# Side-chain preferences of a minibinder against a YbhB/YbcL family protein

The target is a YbhB/YbcL family Raf kinase inhibitor-like protein.

Target sequence: MNIQTDFSTIPDQYAKQAPEELKIDGTPILSFPFTVSGVSENALYLHWMFVDPDSIPVCGFQWNHWAAANVPIAALQSGSAASVSIPEDFSRKVELIAPEAMQGKNSEASALLGHKNPKITTGYVGPTPPDADHEYHLIVWATTEPLKKLSQGFWFNELEREIRDAQEAPERAEVFLVGRV

Starting binder sequence: MDVDLEEMREYLRREVEDPEKAEELYEILLFVKGFADENPEHADIFDGLDFEDLQAYLEYIYNLLQAHPGMSREEAVEKFVDQVRRLRASEGQ

The predicted pose of the binder on its target:
Amino acid sequence: MNIQTDFSTIPDQYAKQAPEELKIDGTPILSFPFTVSGVSENALYLHWMFVDPDSIPVCGFQWNHWAAANVPIAALQSGSAASVSIPEDFSRKVELIAPEAMQGKNSEASALLGHKNPKITTGYVGPTPPDADHEYHLIVWATTEPLKKLSQGFWFNELEREIRDAQEAPERAEVFLVGRV
Amino acid sequence: MDVDLEEMREYLRREVEDPEKAEELYEILLFVKGFADENPEHADIFDGLDFEDLQAYLEYIYNLLQAHPGMSREEAVEKFVDQVRRLRASEGQ
Repeated sequence: MNIQTDFSTIPDQYAKQAPEELKIDGTPILSFPFTVSGVSENALYLHWMFVDPDSIPVCGFQWNHWAAANVPIAALQSGSAASVSIPEDFSRKVELIAPEAMQGKNSEASALLGHKNPKITTGYVGPTPPDADHEYHLIVWATTEPLKKLSQGFWFNELEREIRDAQEAPERAEVFLVGRV
Repeated sequence: MDVDLEEMREYLRREVEDPEKAEELYEILLFVKGFADENPEHADIFDGLDFEDLQAYLEYIYNLLQAHPGMSREEAVEKFVDQVRRLRASEGQ
């Protein structure tokens, strides 16, 4: 299983330099597209995380940007069972495209930040590194069954636990993407 | 820091399952109010909080005190303030 993007540096419309119409309260909200290829024939669901561990020296913890769970592969196929395309703006379009899928709370949901708007506390929020270019990690898993102990607005540690518990050695892929300062 | 202490105490009693913890959070609130009133440079952190936000702050401070038995309430509040400042400076990374 492999992850493909048309970029190695996250384009401006998905990140810090996005125009204001693609931000809410200064937070970028347009999710980037990606493709997952070489998925096993028996896989039925995708799950993913998009995270910034380069935030650890800055604030003491990883910044969590996007998590999705129970995304049906059948909802995203365009003719090949082995290739799955996640469209641009999937994070805001999930109810139309994959209504049974769930999205997690990101780090904008931290109680210490006081944000109340679910449009920026759940689903995708784009890179805004304050100090330098950061390396962001997109991690994708494929499973044969849905994760059973998650609900909408789950935390990233809950997804990690459910992936570990659901299947021994699930299909996993990872790519590194640059977010510009 | 503007807070109706009596209403906040009743809120904590309703929202916190452990009554002993709810009362300890209220004692932390009394300390935090004194600290905030004596440190107006932190008004951006302590002013304008609704009860849900204030509960989250009190629980963070409570957890620091539980994890570090020798830590004073003043030290825990200072570490909380430092963490809020770092988080705001790094928001959206």

Every structure and every effect on binding described here comes from computation, not from measurement.

## 1. R14E, F51M and Y57F

The starting design serves as the first reference, the standard against which a variant is compared. Of the binder residues changed by R14E, F51M and Y57F, only Y57 in helix 3 has a steady partner, target L112. Predicted affinity is essentially unchanged, and the reference stays. F57 still meets L112, suggesting that the hydroxyl is dispensable, while E14 (helix 1) and M51 (helix 3) make no lasting contact.

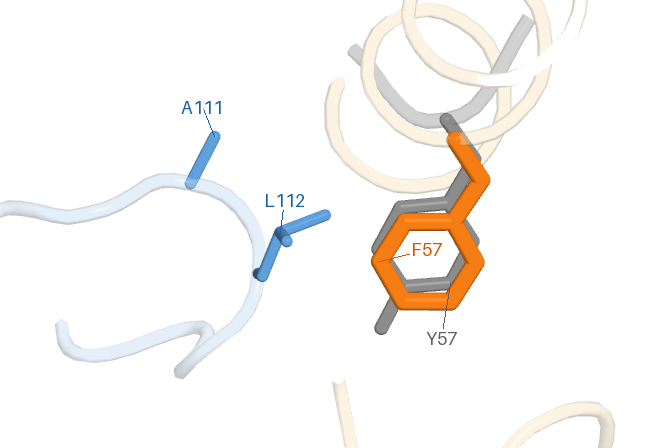
Binder Y57F beside target A111 and L112, with the old side chain gray, the new one orange and target residues blue. Each close-up shows one of several predicted models, with close polar atoms joined by dashes; the description keeps to bonds found in a majority of the models.

## 2. F80L

Binder F80, in helix 4, rests against target L112. With F80L the design ranks better and becomes the reference. Leucine keeps that contact, and binder A56, Q83 and S90 now reach target A111, L112 and W63, respectively. The smaller hydrophobic side chain may let both helices settle closer to the target.

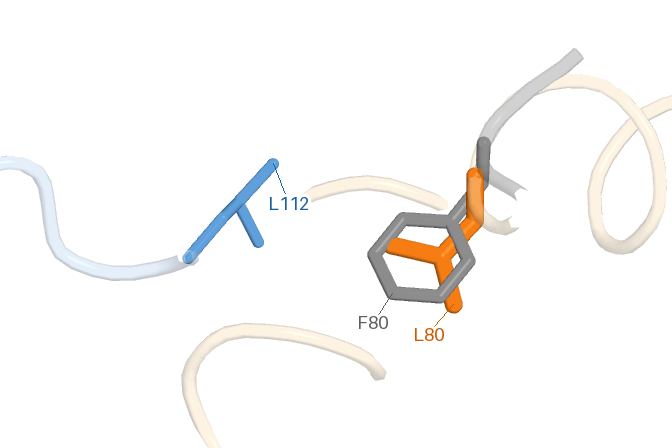
Binder F80L beside target L112.

## 3. Q93E

Q93E alters the binder's last residue, which touches target S55, V58, W63, P130 and H134 and makes backbone hydrogen bonds to H65 and Y136. The predicted effect is neutral, and the mutation is set aside. E93 holds no steady contact, so the many interactions of the terminal glutamine may be worth less than they appear.

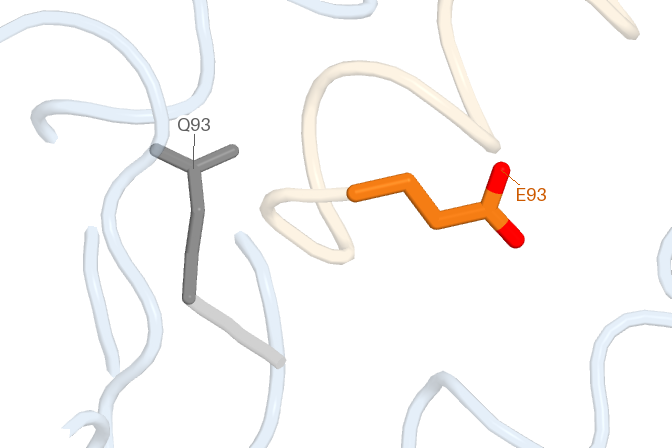
Binder Q93E, with the old binder laid onto the new pose and no target residue near enough to draw.

## 4. S90M

Near the end of helix 4, binder S90 lies against target C59 and W63. The S90M variant is predicted to bind far more tightly and becomes the reference.

M90 keeps both partners, adds target S55, V58 and P130, and makes a backbone hydrogen bond to T128. Binder Q83 and R86 gain hydrogen bonds to the target backbone at C59 and V58, respectively, whereas binder E91 and G92 lose their backbone bonds to T128. The long, flexible methionine probably fills a largely nonpolar pocket that serine leaves open, anchoring the helix well enough to outweigh the looser tail.

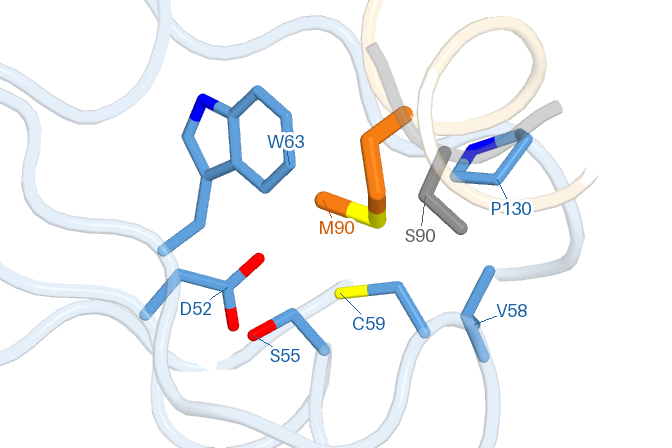
Binder S90M among target D52, S55, V58, C59, W63 and P130.

## 5. Y57H

Y57H places a smaller, more polar ring where binder Y57 meets target L112. The variant ranks level with the reference and is not kept. Histidine preserves the contact, which apparently does not depend on tyrosine in particular.

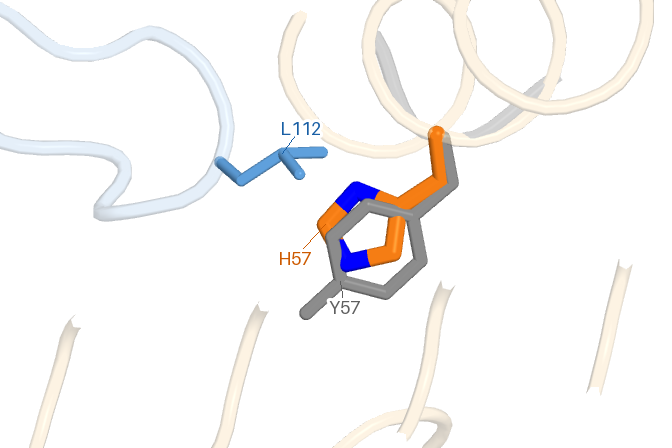
Binder Y57H beside target L112.

## 6. Q83L, R88K and A89K

Q83L, R88K and A89K all fall in binder helix 4. Q83 hydrogen-bonds to the backbone of target C59 and touches L112, R88 grazes target L113, and A89 sits against target P130. Predicted affinity decreases sharply, and the reference stands. The new side chains retain the nonpolar contacts, but L83 cannot make the hydrogen bond. That loss is a plausible cause, although the lysines, particularly the added bulk at position 89, may also contribute.

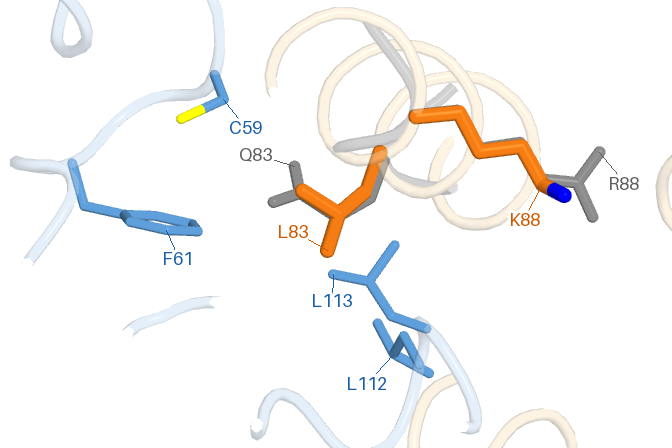
Binder Q83L and R88K with target C59, F61, L112 and L113.

## 7. Y57F

Made alone, Y57F removes the hydroxyl from the binder ring that leans on target L112. Predicted binding hardly moves, so tyrosine stays. F57 maintains the contact, supporting the view that the ring supplies the useful surface.

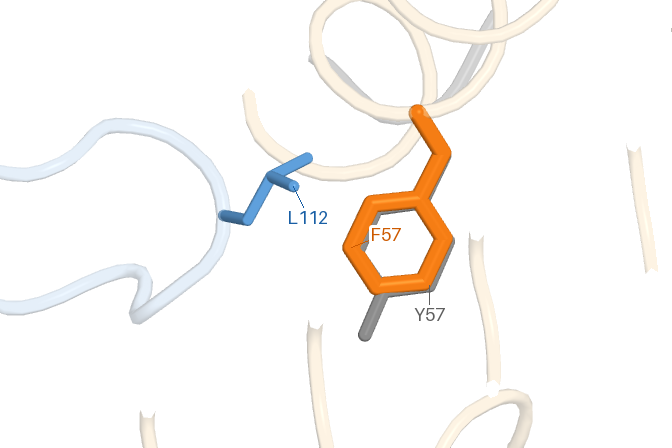
Binder Y57F next to target L112.

## 8. E91S

E91S shortens a residue of binder helix 4 that touches target L113 and hydrogen-bonds to H115, while lying against the similarly charged target E108. The mutation is predicted to boost binding and is carried forward. S91 keeps the L113 contact and hydrogen-bonds to E108 instead of H115, and binder M90 now also reaches target H134. Relief of repulsion between the carboxylates is the likely benefit.

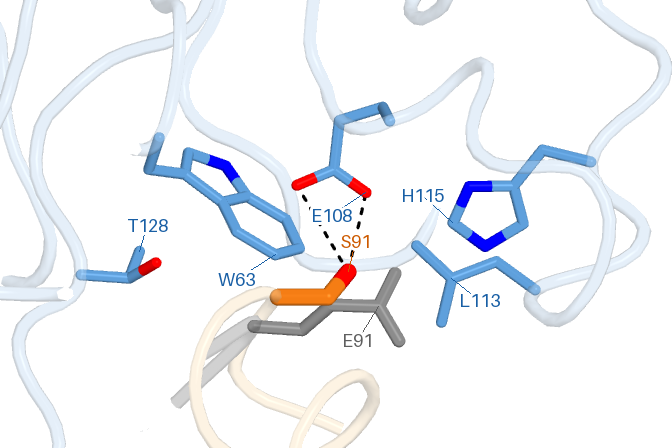
Binder E91S among target W63, E108, L113, H115 and T128.

## 9. Y57E, R88D and M90I

This variant combines Y57E, R88D and M90I. In the reference, binder Y57 touches target L112, R88 brushes target L113, and M90 occupies the pocket around target W63. The predicted effect is strongly negative, and the variant is dropped. The binder cannot be placed reliably, so no contacts are available to explain the result. Branched isoleucine may fit the pocket poorly, or the new acids may be unwelcome near the target's leucines, but these effects cannot be separated.

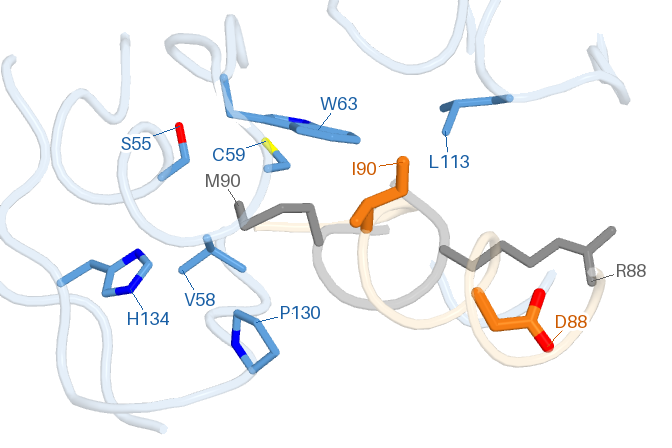
Binder M90I and R88D with target S55, V58, C59, W63, L113, P130 and H134.

## 10. D53T, A56N and Q93E

D53T and A56N, in helix 3, accompany Q93E in the tail. Beforehand, binder D53 forms a salt bridge with target K116, A56 touches target A111, and Q93 hydrogen-bonds to target H115. Predicted affinity increases, and all three mutations enter the reference.

T53 lies against target G114, while binder E52 regains the salt bridge to K116 that it has in the starting design. N56 adds a hydrogen bond to the backbone of target A111, and E93 keeps the bond to H115. Helix 3 may fit this edge of the site better, but no single mutation can be credited.

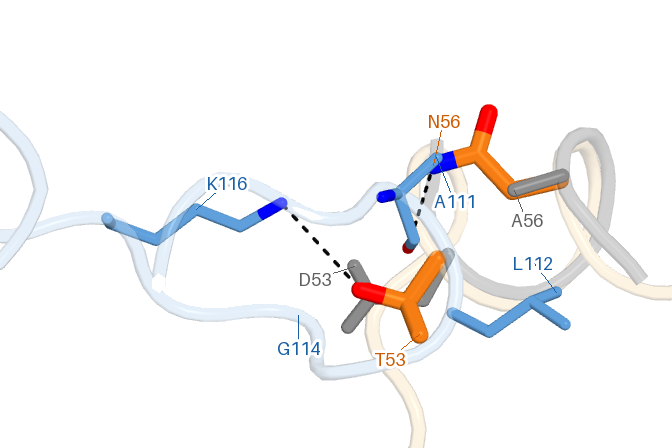
Binder A56N and D53T with target A111, L112, G114 and K116.

## 11. L80Y, L87S and R88E

L80Y, L87S and R88E alter binder helix 4, where L80 meets target L112 and R88 skims target L113. Binder L87 nestles among target C59, F61, W63, L112 and L113. The variant ranks far worse and is discarded. Y80 and E88 keep their predecessors' contacts, but S87 reaches only W63 and L113, and binder N56 loses its hydrogen bond. A small polar residue in that hydrophobic cluster is probably costly, though the other mutations may share the blame.

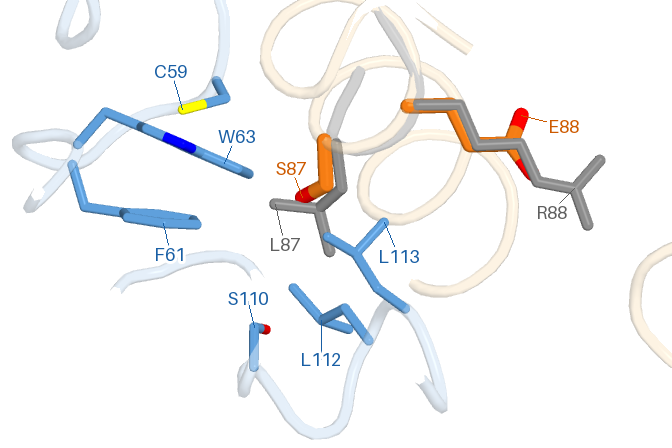
Binder L87S and R88E with target C59, F61, W63, S110, L112 and L113.

## 12. S91A

Binder S91 touches target L113 and hydrogen-bonds to E108, and S91A removes its hydroxyl. Predicted affinity stays about the same, and serine is retained. A91 makes only glancing contact with target W63, E108, L113 and T128, and binder E93 comes close to the like charge of E108. Since the hydrogen bond seems expendable, the gain from E91S probably owes more to removing glutamate than to adding serine.

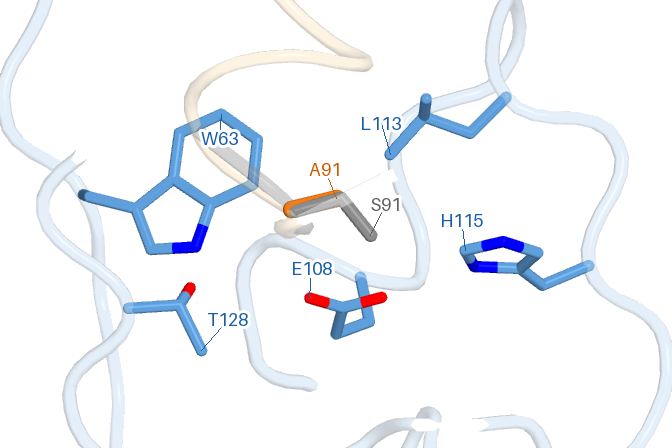
Binder S91A among target W63, E108, L113, H115 and T128.

## 13. N56A

N56A restores alanine where binder N56 touches target A111 and hydrogen-bonds to its backbone. The predicted effect is negligible, leaving the reference in place. A56 keeps the contact without the bond. The gain in variant 10 therefore seems to rest more on D53T, Q93E or both.

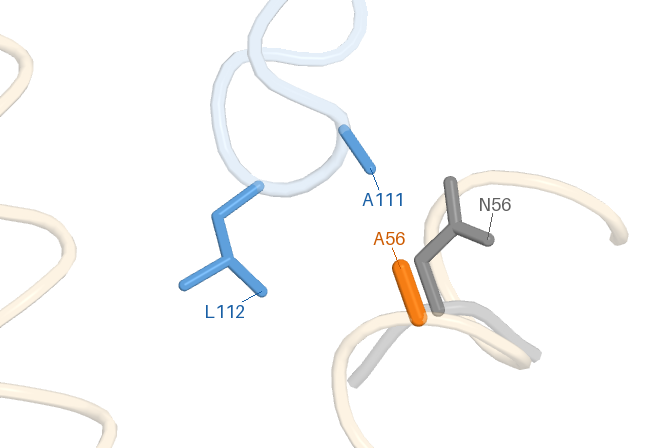
Binder N56A beside target A111 and L112.

## 14. Q83Y

Q83Y replaces the binder glutamine that touches target L112 and hydrogen-bonds to the backbone of C59. This variant is predicted to bind more weakly and is not adopted. Y83 contacts target F61 and L112, and binder V84 also reaches L112, but the hydrogen bond is gone. Extra nonpolar contact apparently cannot replace it, a reading consistent with Q83L in variant 6.

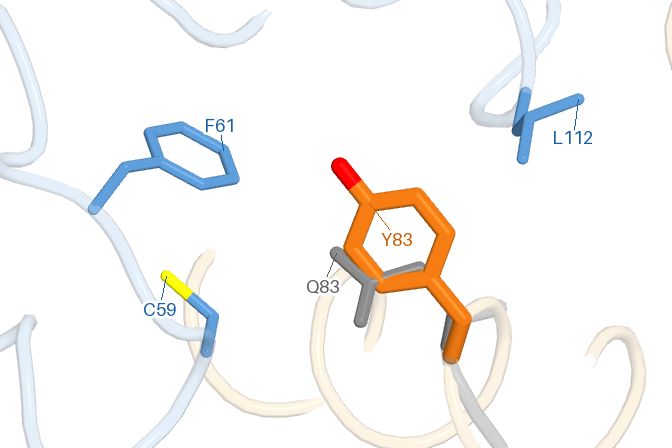
Binder Q83Y with target C59, F61 and L112.

## 15. L87A

L87A trims the binder leucine surrounded by target C59, F61, W63, L112 and L113. It is predicted to diminish binding greatly, so leucine stays. A87 touches only W63 and L113, and a new hydrogen bond from binder Y57 to the backbone of target L112 does not compensate. Alanine and serine lose the same partners, suggesting that this position needs hydrophobic bulk.

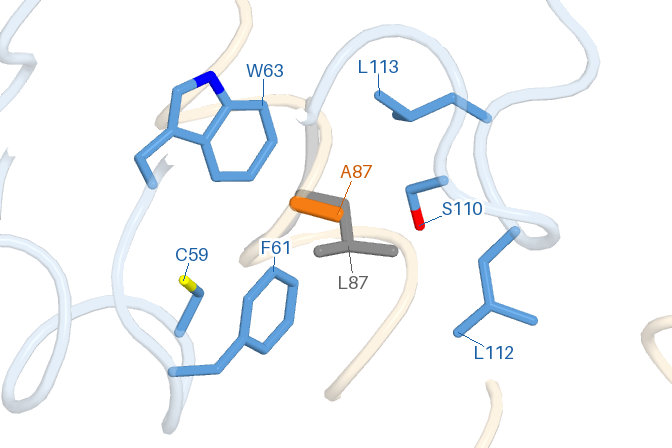
Binder L87A among target C59, F61, W63, S110, L112 and L113.

## The final design and what the predictions favor

Variant 10 is the best design overall and ranks far better than the start, with a confidently modelled interface. It carries D53T, A56N, F80L, S90M, E91S and Q93E.

Final binder sequence: MDVDLEEMREYLRREVEDPEKAEELYEILLFVKGFADENPEHADIFDGLDFETLQNYLEYIYNLLQAHPGMSREEAVEKLVDQVRRLRAMSGE

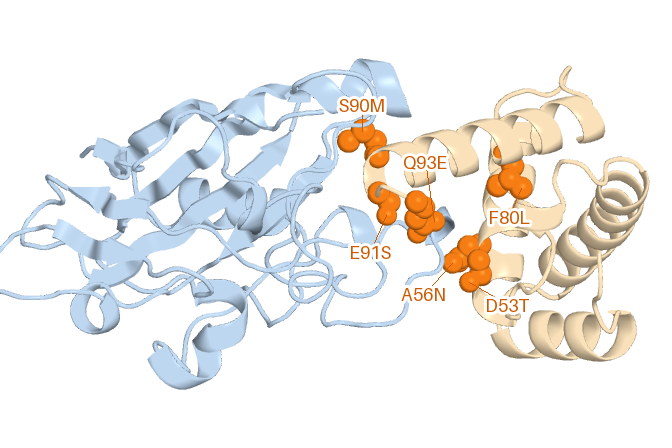
The final complex, with the target pale blue, the binder pale orange and side chains that differ from the start as orange spheres.

The predictions favor an interface carried by binder helix 4. Its main anchors are a long, flexible methionine at position 90, reaching between target V58, C59, W63 and P130, and a leucine at 87, against target F61, W63, L112 and L113. Leucine is preferred to phenylalanine at binder position 80, glutamine at 83 supplies a hydrogen bond to the target backbone, and a small neutral residue suits 91.

Binder helix 3 appears more tolerant. Tyrosine, phenylalanine and histidine all serve at 57, as do alanine and asparagine at 56, while acids at 50 and 52 pair with target K116.

The predictions argue against small side chains at binder positions 87 and 90, against trading the hydrogen bond at 83 for nonpolar bulk, and against glutamate at 91, next to target E108.